# Shaping a minibinder against a CASTOR ACT domain

The surface covered by this binder centres on the exposed edge of a β-sheet, with a short helix to one side and a tyrosine-bearing loop nearby. It belongs to a CASTOR ACT domain-containing protein from Chloroflexota, and the sequence may represent just one domain of that protein.

Target sequence: MKLEILEGTYVVIKLPFDYILDQKIFNFQFFNITKTNSELSLVIRTDENFNFKEFPFEDDWNIFKFAHTLDFSMVGVLENVIKPLSENGISVFVLSTYDTDYVMFKSSNKNKIIKILELLDYEFVN

Starting minibinder, 79 residues: RLDFREAAALLESVVATLPGDPSELLARMLEALREFDGEDEGLFPVIDPKNPDDLYDVHVRVKDGEFSITITVINRAKQ

Here is the predicted structure of the unmutated complex.
Amino acid sequence: MKLEILEGTYVVIKLPFDYILDQKIFNFQFFNITKTNSELSLVIRTDENFNFKEFPFEDDWNIFKFAHTLDFSMVGVLENVIKPLSENGISVFVLSTYDTDYVMFKSSNKNKIIKILELLDYEFVN
Amino acid sequence: RLDFREAAALLESVVATLPGDPSELLARMLEALREFDGEDEGLFPVIDPKNPDDLYDVHVRVKDGEFSITITVINRAKQ
């Protein structure tokens, strides 16, 4: 199965609960915004024109995705990827979309993740 | 169990963080959410006709009794 590492690094930002984003957010290549009853969180590429350092943040994330559109009937596809990483002590965050899953990981784990998944016959295509 | 009214209220709250006048986008997202018949989570795409190159993926989830709404936008024209 083929995987793709997205270009660039990503930052996770904790925004004030009532924060309103600037119109320029729509010029970003990628953004993910999550709201619960208690938290508002934003994920963007680190190089976007957004001053995330004004807020609590965690930077130095990379993302990989499944290179193909996932069918909802393909049960266990995501688990087959994240379980080996968890067993090797690597924490990840998953962002699910209609077409595929994106897996966020700390940049420091990139080489280790590539080695683990390639031994399991995954291919990073970039 | 996913409760439409609770999920819709949270969806309105997250869309309110988006700039401009998101009312048509919100209406399309609510329409998609109303048609969702899942128990614990659902994923559905929404396209804003004013920004057709942007795909809005709405992920609704219940975990540990807390709802979360995640909107992911991938600008296909810039990839």

The binder's third strand pairs with the target's edge from Gln29 to Lys35. Its first helix and the following loop lie across target residues including Lys35, Ile33, Leu21 and Phe26, while its first and second strands reach target Thr97 and Tyr98.

All structures and changes in binding described here are computed predictions, not experimental observations. Each round makes one replacement in the running best, which is initially the starting design.

## The target's helix and edge strand

Round 1 makes Asp54Leu in the binder's second strand, and predicted binding is much stronger. The aspartate has no lasting contact with the target, whereas leucine rests against Phe26 on the target's helix. An aromatic ring is a better partner for a hydrocarbon side chain than for a carboxylate, which probably explains the gain, although contacts also shift elsewhere. Leu54 is carried forward.

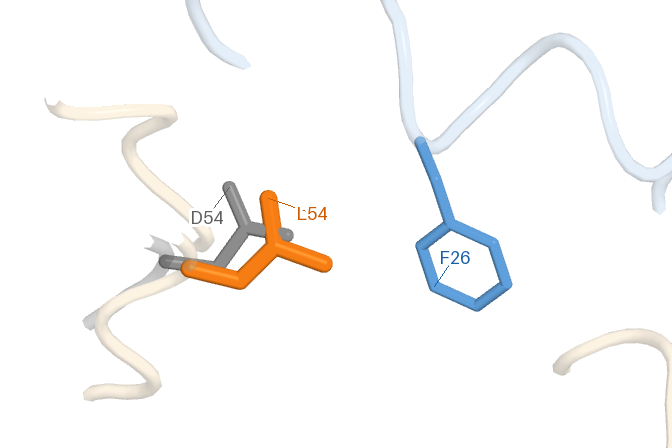
Asp54Leu beside target Phe26, with the old side chain in gray, the new one in orange and the target in blue. Each close-up shows one of several predicted models, with close polar atoms joined by dashes; the description keeps to bonds found in a majority of the models.

In round 2, Val73Pro in the third strand ranks far lower than the running best. Valine both touches target Phe31 and shares a backbone hydrogen bond with it. Proline keeps the touch but loses the bond, and the binder shifts, breaking the backbone bond between its Thr17 and target Leu21. Proline has no amide hydrogen and a constrained backbone, so it likely fits this paired strand poorly.

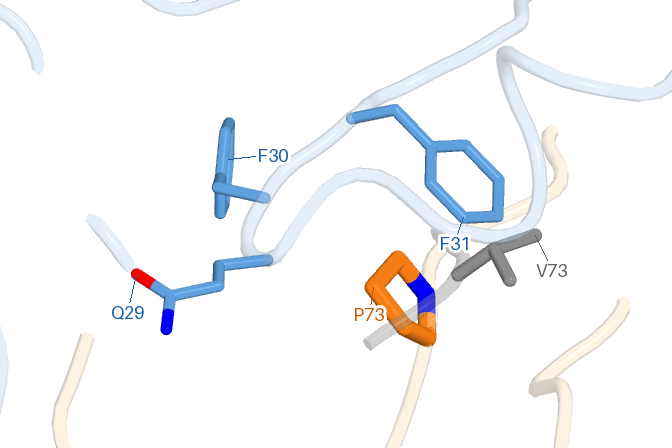
Val73Pro with target Gln29, Phe30 and Phe31.

## The binder's sheet and the Tyr98 loop

Round 3 places Phe44Trp in the first strand and leaves predicted binding about the same. Either ring only grazes target Tyr98, so the larger one appears to find no useful new surface. Phe44 stays.

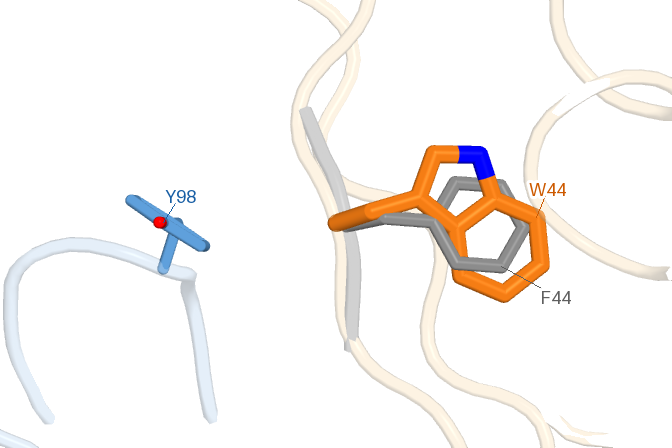
Phe44Trp near target Tyr98.

Next door, Pro45Phe in round 4 ranks level with the running best. Proline already lies against target Tyr98, and phenylalanine does likewise without reaching another partner. Pairing aromatic rings here brings no evident advantage, and the replacement is not kept.

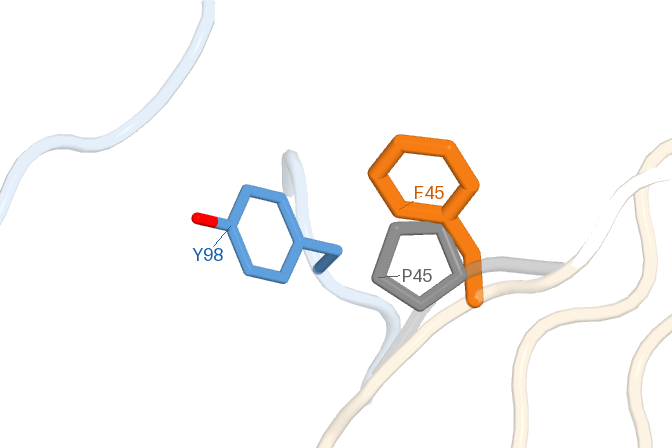
Pro45Phe beside target Tyr98.

Round 5 tries Ile69Leu in the third strand, which is predicted to be harmless. Both residues form a backbone hydrogen bond with target Lys35. Because that link uses main-chain atoms, it plausibly tolerates an exchange between similar side chains. The running best is unchanged.

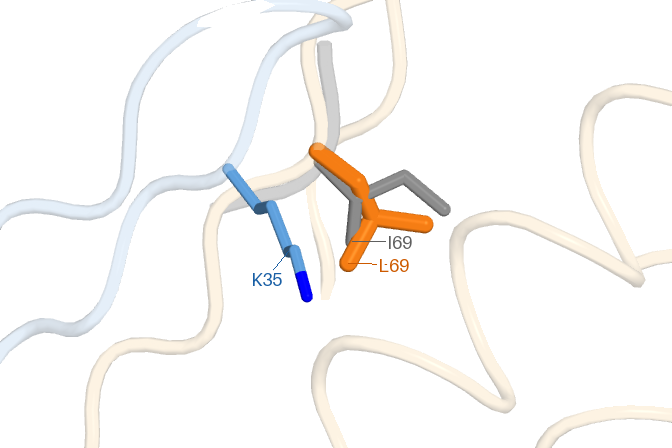
Ile69Leu with target Lys35.

Leu43Ala, in the first strand, performs about as well as the running best in silico in round 6. Leucine covers target Ser96, Thr97 and Tyr98, while alanine makes no persistent contact. This packing seems to contribute little, though renewed contact between binder Glu66 and target Thr36 could offset a loss. Leu43 is retained.

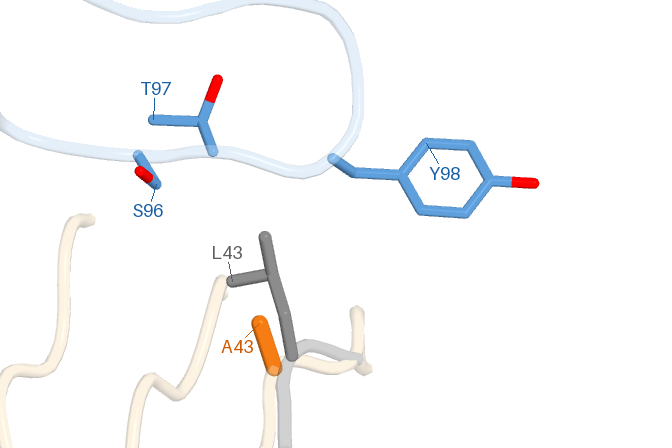
Leu43Ala with target Ser96, Thr97 and Tyr98.

Round 7 returns to the third strand with Val73Ser, a poorer predicted binder. Serine preserves both the backbone hydrogen bond and the contact with target Phe31, so the contacts alone do not explain the drop. Valine is more hydrophobic and favors strand geometry more, and either property may matter here.

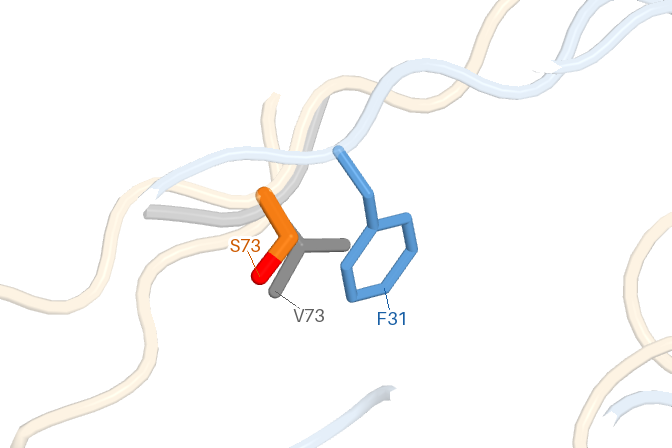
Val73Ser beside target Phe31.

In round 8, Pro45Trp makes no appreciable difference to predicted binding. Tryptophan leans on target Tyr98 as proline does. Elsewhere, binder Tyr56 settles against target Phe26 and binder Leu43 leaves target Ser96. Extra bulk at this first-strand position again seems to offer no net benefit, and proline stays.

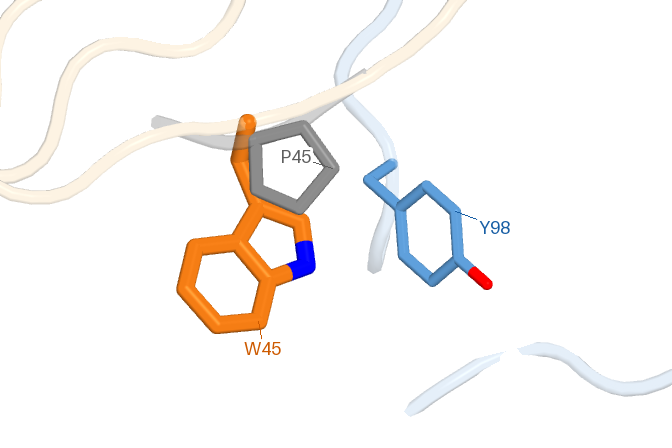
Pro45Trp beside target Tyr98.

Round 9 makes Tyr56Leu in the second strand, and the variant underperforms badly in silico. Tyrosine only brushes target Phe26, and leucine has no stable target contact. The binder as a whole moves, however, and Ser13 and Val14 in its helix lose their hold on target Lys35. So small a direct contact hardly accounts for so large an effect; the aromatic ring may instead support the binder's own structure.

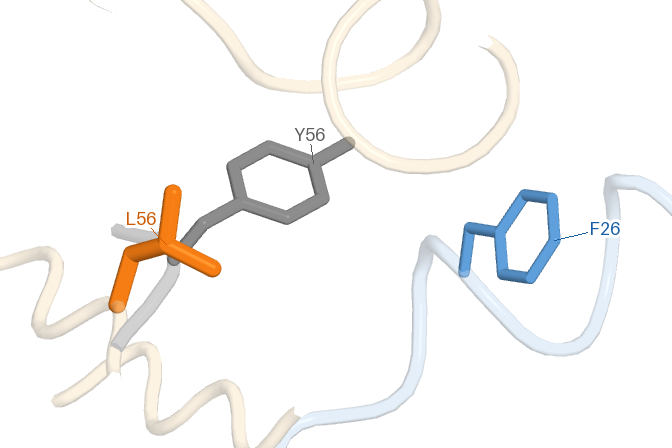
Tyr56Leu near target Phe26.

With Pro45Ala in round 10, the ranking is essentially unchanged, as is the running best. Even alanine reaches target Tyr98. Since proline, phenylalanine, tryptophan and alanine all fare alike, binder position 45 appears largely indifferent to side-chain size.

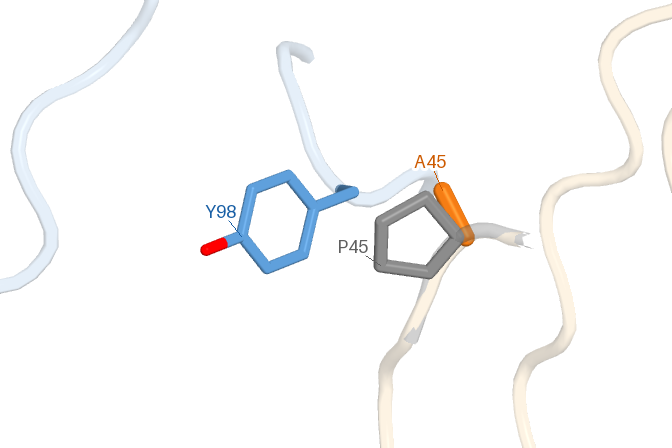
Pro45Ala beside target Tyr98.

## The binder's helix, adjoining loop and first strand

Round 11 introduces Thr17Ile in the first helix, and predicted binding is much weaker. Threonine nestles against target Leu21 and shares a backbone hydrogen bond with it. Isoleucine gives up both, forming a backbone hydrogen bond to target Gln23 instead, while binder Leu18 loses target Phe31 and binder Pro19 loses target Leu21. Exchanging a hydroxyl for a bulkier ethyl group apparently reseats this whole segment less favorably.

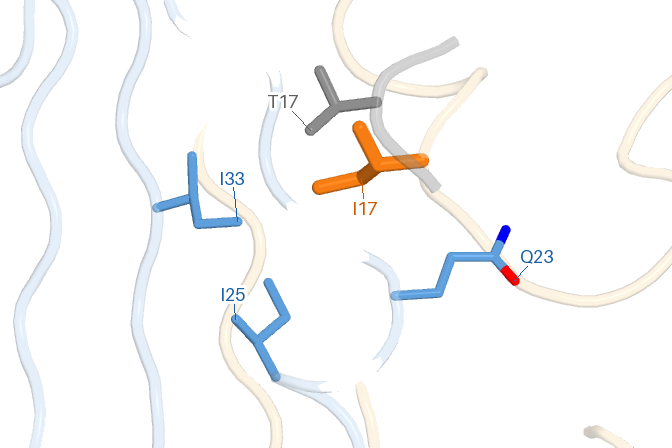
Thr17Ile with target Gln23, Ile25 and Ile33, the old binder superimposed on the new pose.

Earlier in the same helix, Leu10Val ranks lower in round 12. Leucine lies against target Lys35, which the shorter valine scarcely reaches. Lysine carries a long hydrocarbon stem beneath its charge, and the likely cost is the loss of packing against that stem.

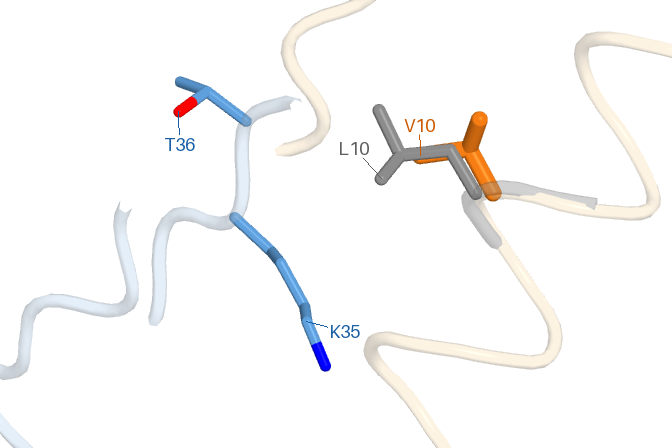
Leu10Val with target Lys35 and Thr36.

Round 13 tests Phe44Tyr in the first strand, a replacement predicted to be harmful. Phenylalanine's faint contact with target Tyr98 disappears, which is too little to explain the result. Tryptophan is tolerated here, so the trouble may lie in the placement of the new hydroxyl more than in bulk.

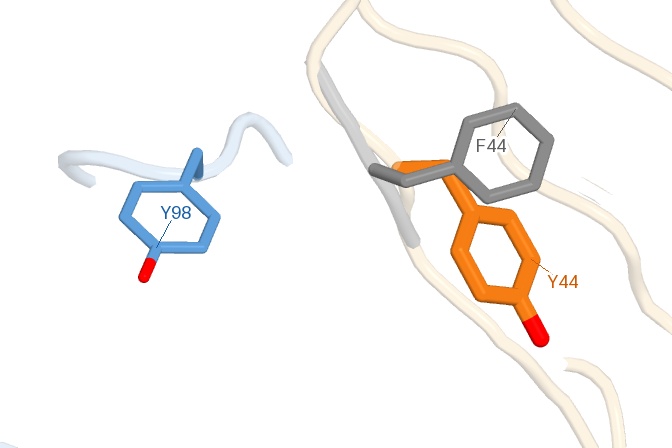
Phe44Tyr near target Tyr98.

In round 14, Ser13Trp in the first helix underperforms the running best in silico. Serine touches target Lys35 and hydrogen-bonds to it. Tryptophan spreads over target Ile33, Lys35 and Leu40, but that bond is lost, binder Val14 leaves target Lys35, and binder Thr17 parts from target Leu21. The large ring seems to gain its contacts at too high a cost to its neighbors.

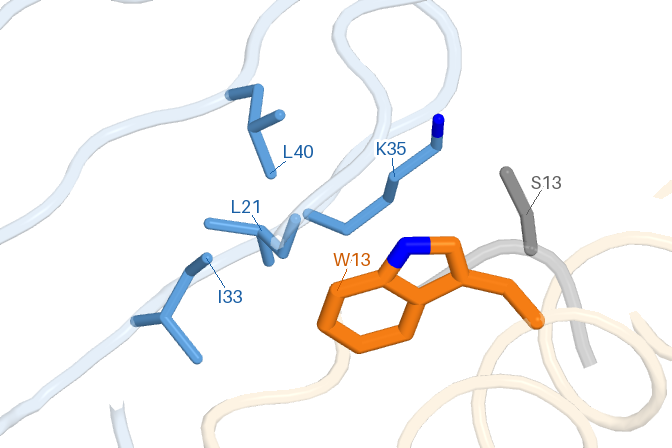
Ser13Trp among target Leu21, Ile33, Lys35 and Leu40.

Round 15 makes Pro22Asn in the loop after the first helix, giving a better predicted binder. Proline has no sustained target contact, and asparagine only skims target Phe26, so the contacts offer little explanation. Releasing proline's backbone constraint may let the loop sit more comfortably. Asn22 joins Leu54 in the running best.

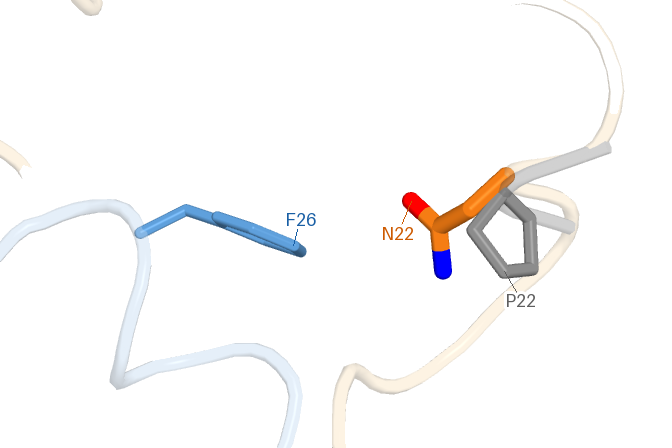
Pro22Asn near target Phe26.

Leu43Pro, in round 16, is predicted to be harmless but is not adopted. Proline maintains leucine's contacts with target Ser96, Thr97 and Tyr98. Unlike binder Val73, this first-strand residue makes no backbone hydrogen bond to the target, which may be why proline is tolerated. Together with the alanine result, this suggests an undemanding position.

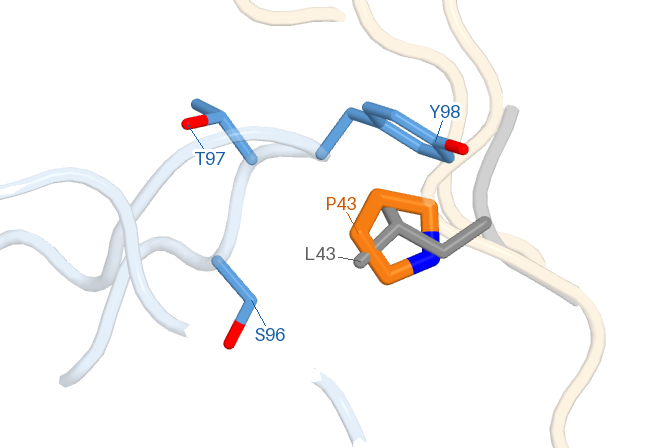
Leu43Pro with target Ser96, Thr97 and Tyr98.

## The paired strands and the Phe26 patch

Round 17 places Thr70Ser in the third strand, and the variant outperforms the running best in silico. Threonine hydrogen-bonds to target Thr34. Serine keeps that bond, fits against the same residue and also bonds to target Asn32, as does the backbone of binder Ile71. Removing a methyl group plausibly frees the hydroxyl to engage this polar patch. Ser70 is carried forward.

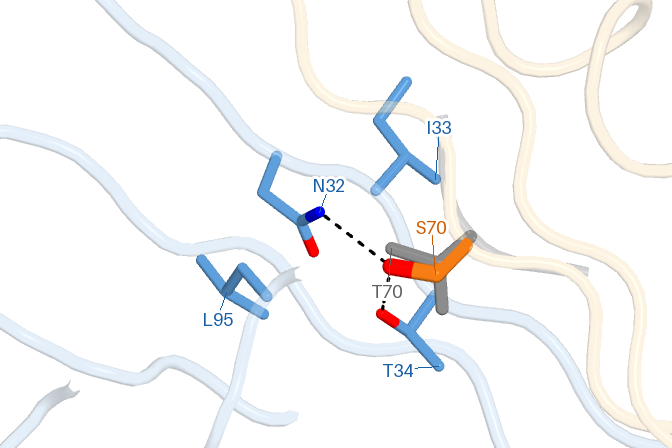
Thr70Ser with target Asn32, Ile33, Thr34 and Leu95.

In round 18, Val73Ile in the same strand ranks far lower. Isoleucine retains valine's backbone hydrogen bond and packing with target Phe31, so no lost contact accounts for the fall. The site may simply lack room for another carbon. With proline and serine also ranking lower, it appears to need valine's particular size and shape as well as an intact backbone bond.

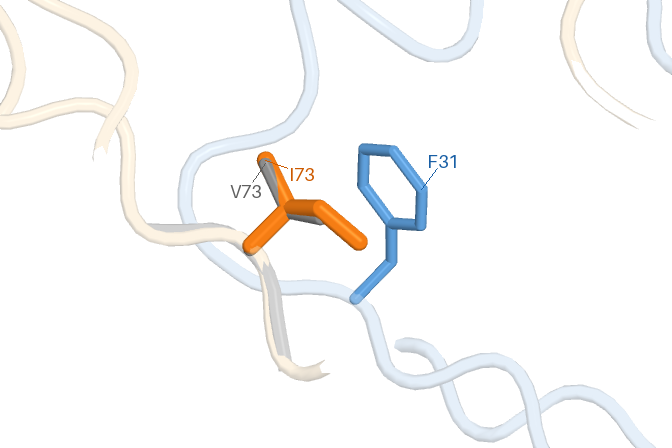
Val73Ile beside target Phe31.

Round 19 tries Tyr56Phe in the second strand, and predicted binding holds steady. Phenylalanine sits against target Phe26, which tyrosine only grazes, while binder Leu18 loses contact with target Ile33. Set beside the leucine result, this suggests that the ring matters and the hydroxyl is dispensable. Tyr56 stays.

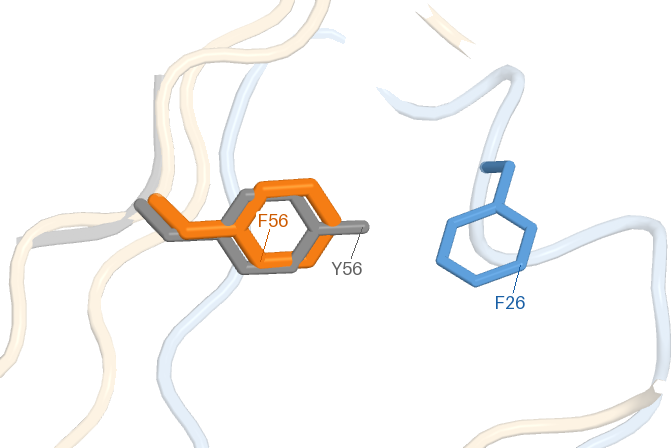
Tyr56Phe beside target Phe26.

## The interface as a whole

The best design overall combines Asp54Leu, Pro22Asn and Thr70Ser. Its predicted binding is much stronger than that of the start, and its interface is modelled with confidence.

Final sequence: RLDFREAAALLESVVATLPGDNSELLARMLEALREFDGEDEGLFPVIDPKNPDLLYDVHVRVKDGEFSISITVINRAKQ

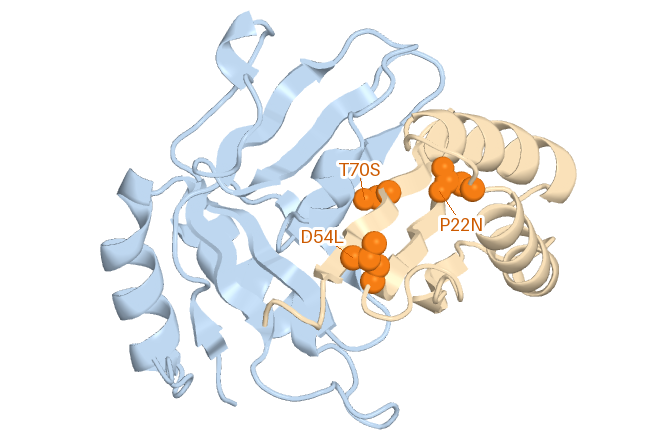
The final complex, with the target in pale blue, the binder in pale orange and the side chains that differ from the start as orange spheres.

The predictions favor a binder that extends the target's sheet, with backbone hydrogen bonds from binder positions 69, 71, 73 and 75 to target Lys35, Ile33, Phe31 and Gln29, respectively. Along this strand they prefer valine at 73 and a small hydroxyl side chain, serine, at 70, facing target Asn32 and Thr34. Near target Phe26, they favor hydrophobic leucine over aspartate at binder position 54, an aromatic ring at 56, and asparagine over proline at 22.

In the binder's helix, the preferred residues are Leu10, long enough to reach target Lys35; Ser13, small and able to hydrogen-bond to that lysine; and Thr17, seated against target Leu21. Binder positions 43 and 45 accept varied side chains without predicted gain, and 69 accepts leucine as readily as isoleucine.

The binder replacements that the predictions advise against are proline, serine or isoleucine at 73, leucine at 56, tyrosine at 44, a shorter side chain at 10, and added hydrophobic bulk at 13 or 17. On this surface, they favor side chains that fit closely while leaving the neighboring hydrogen bonds in place.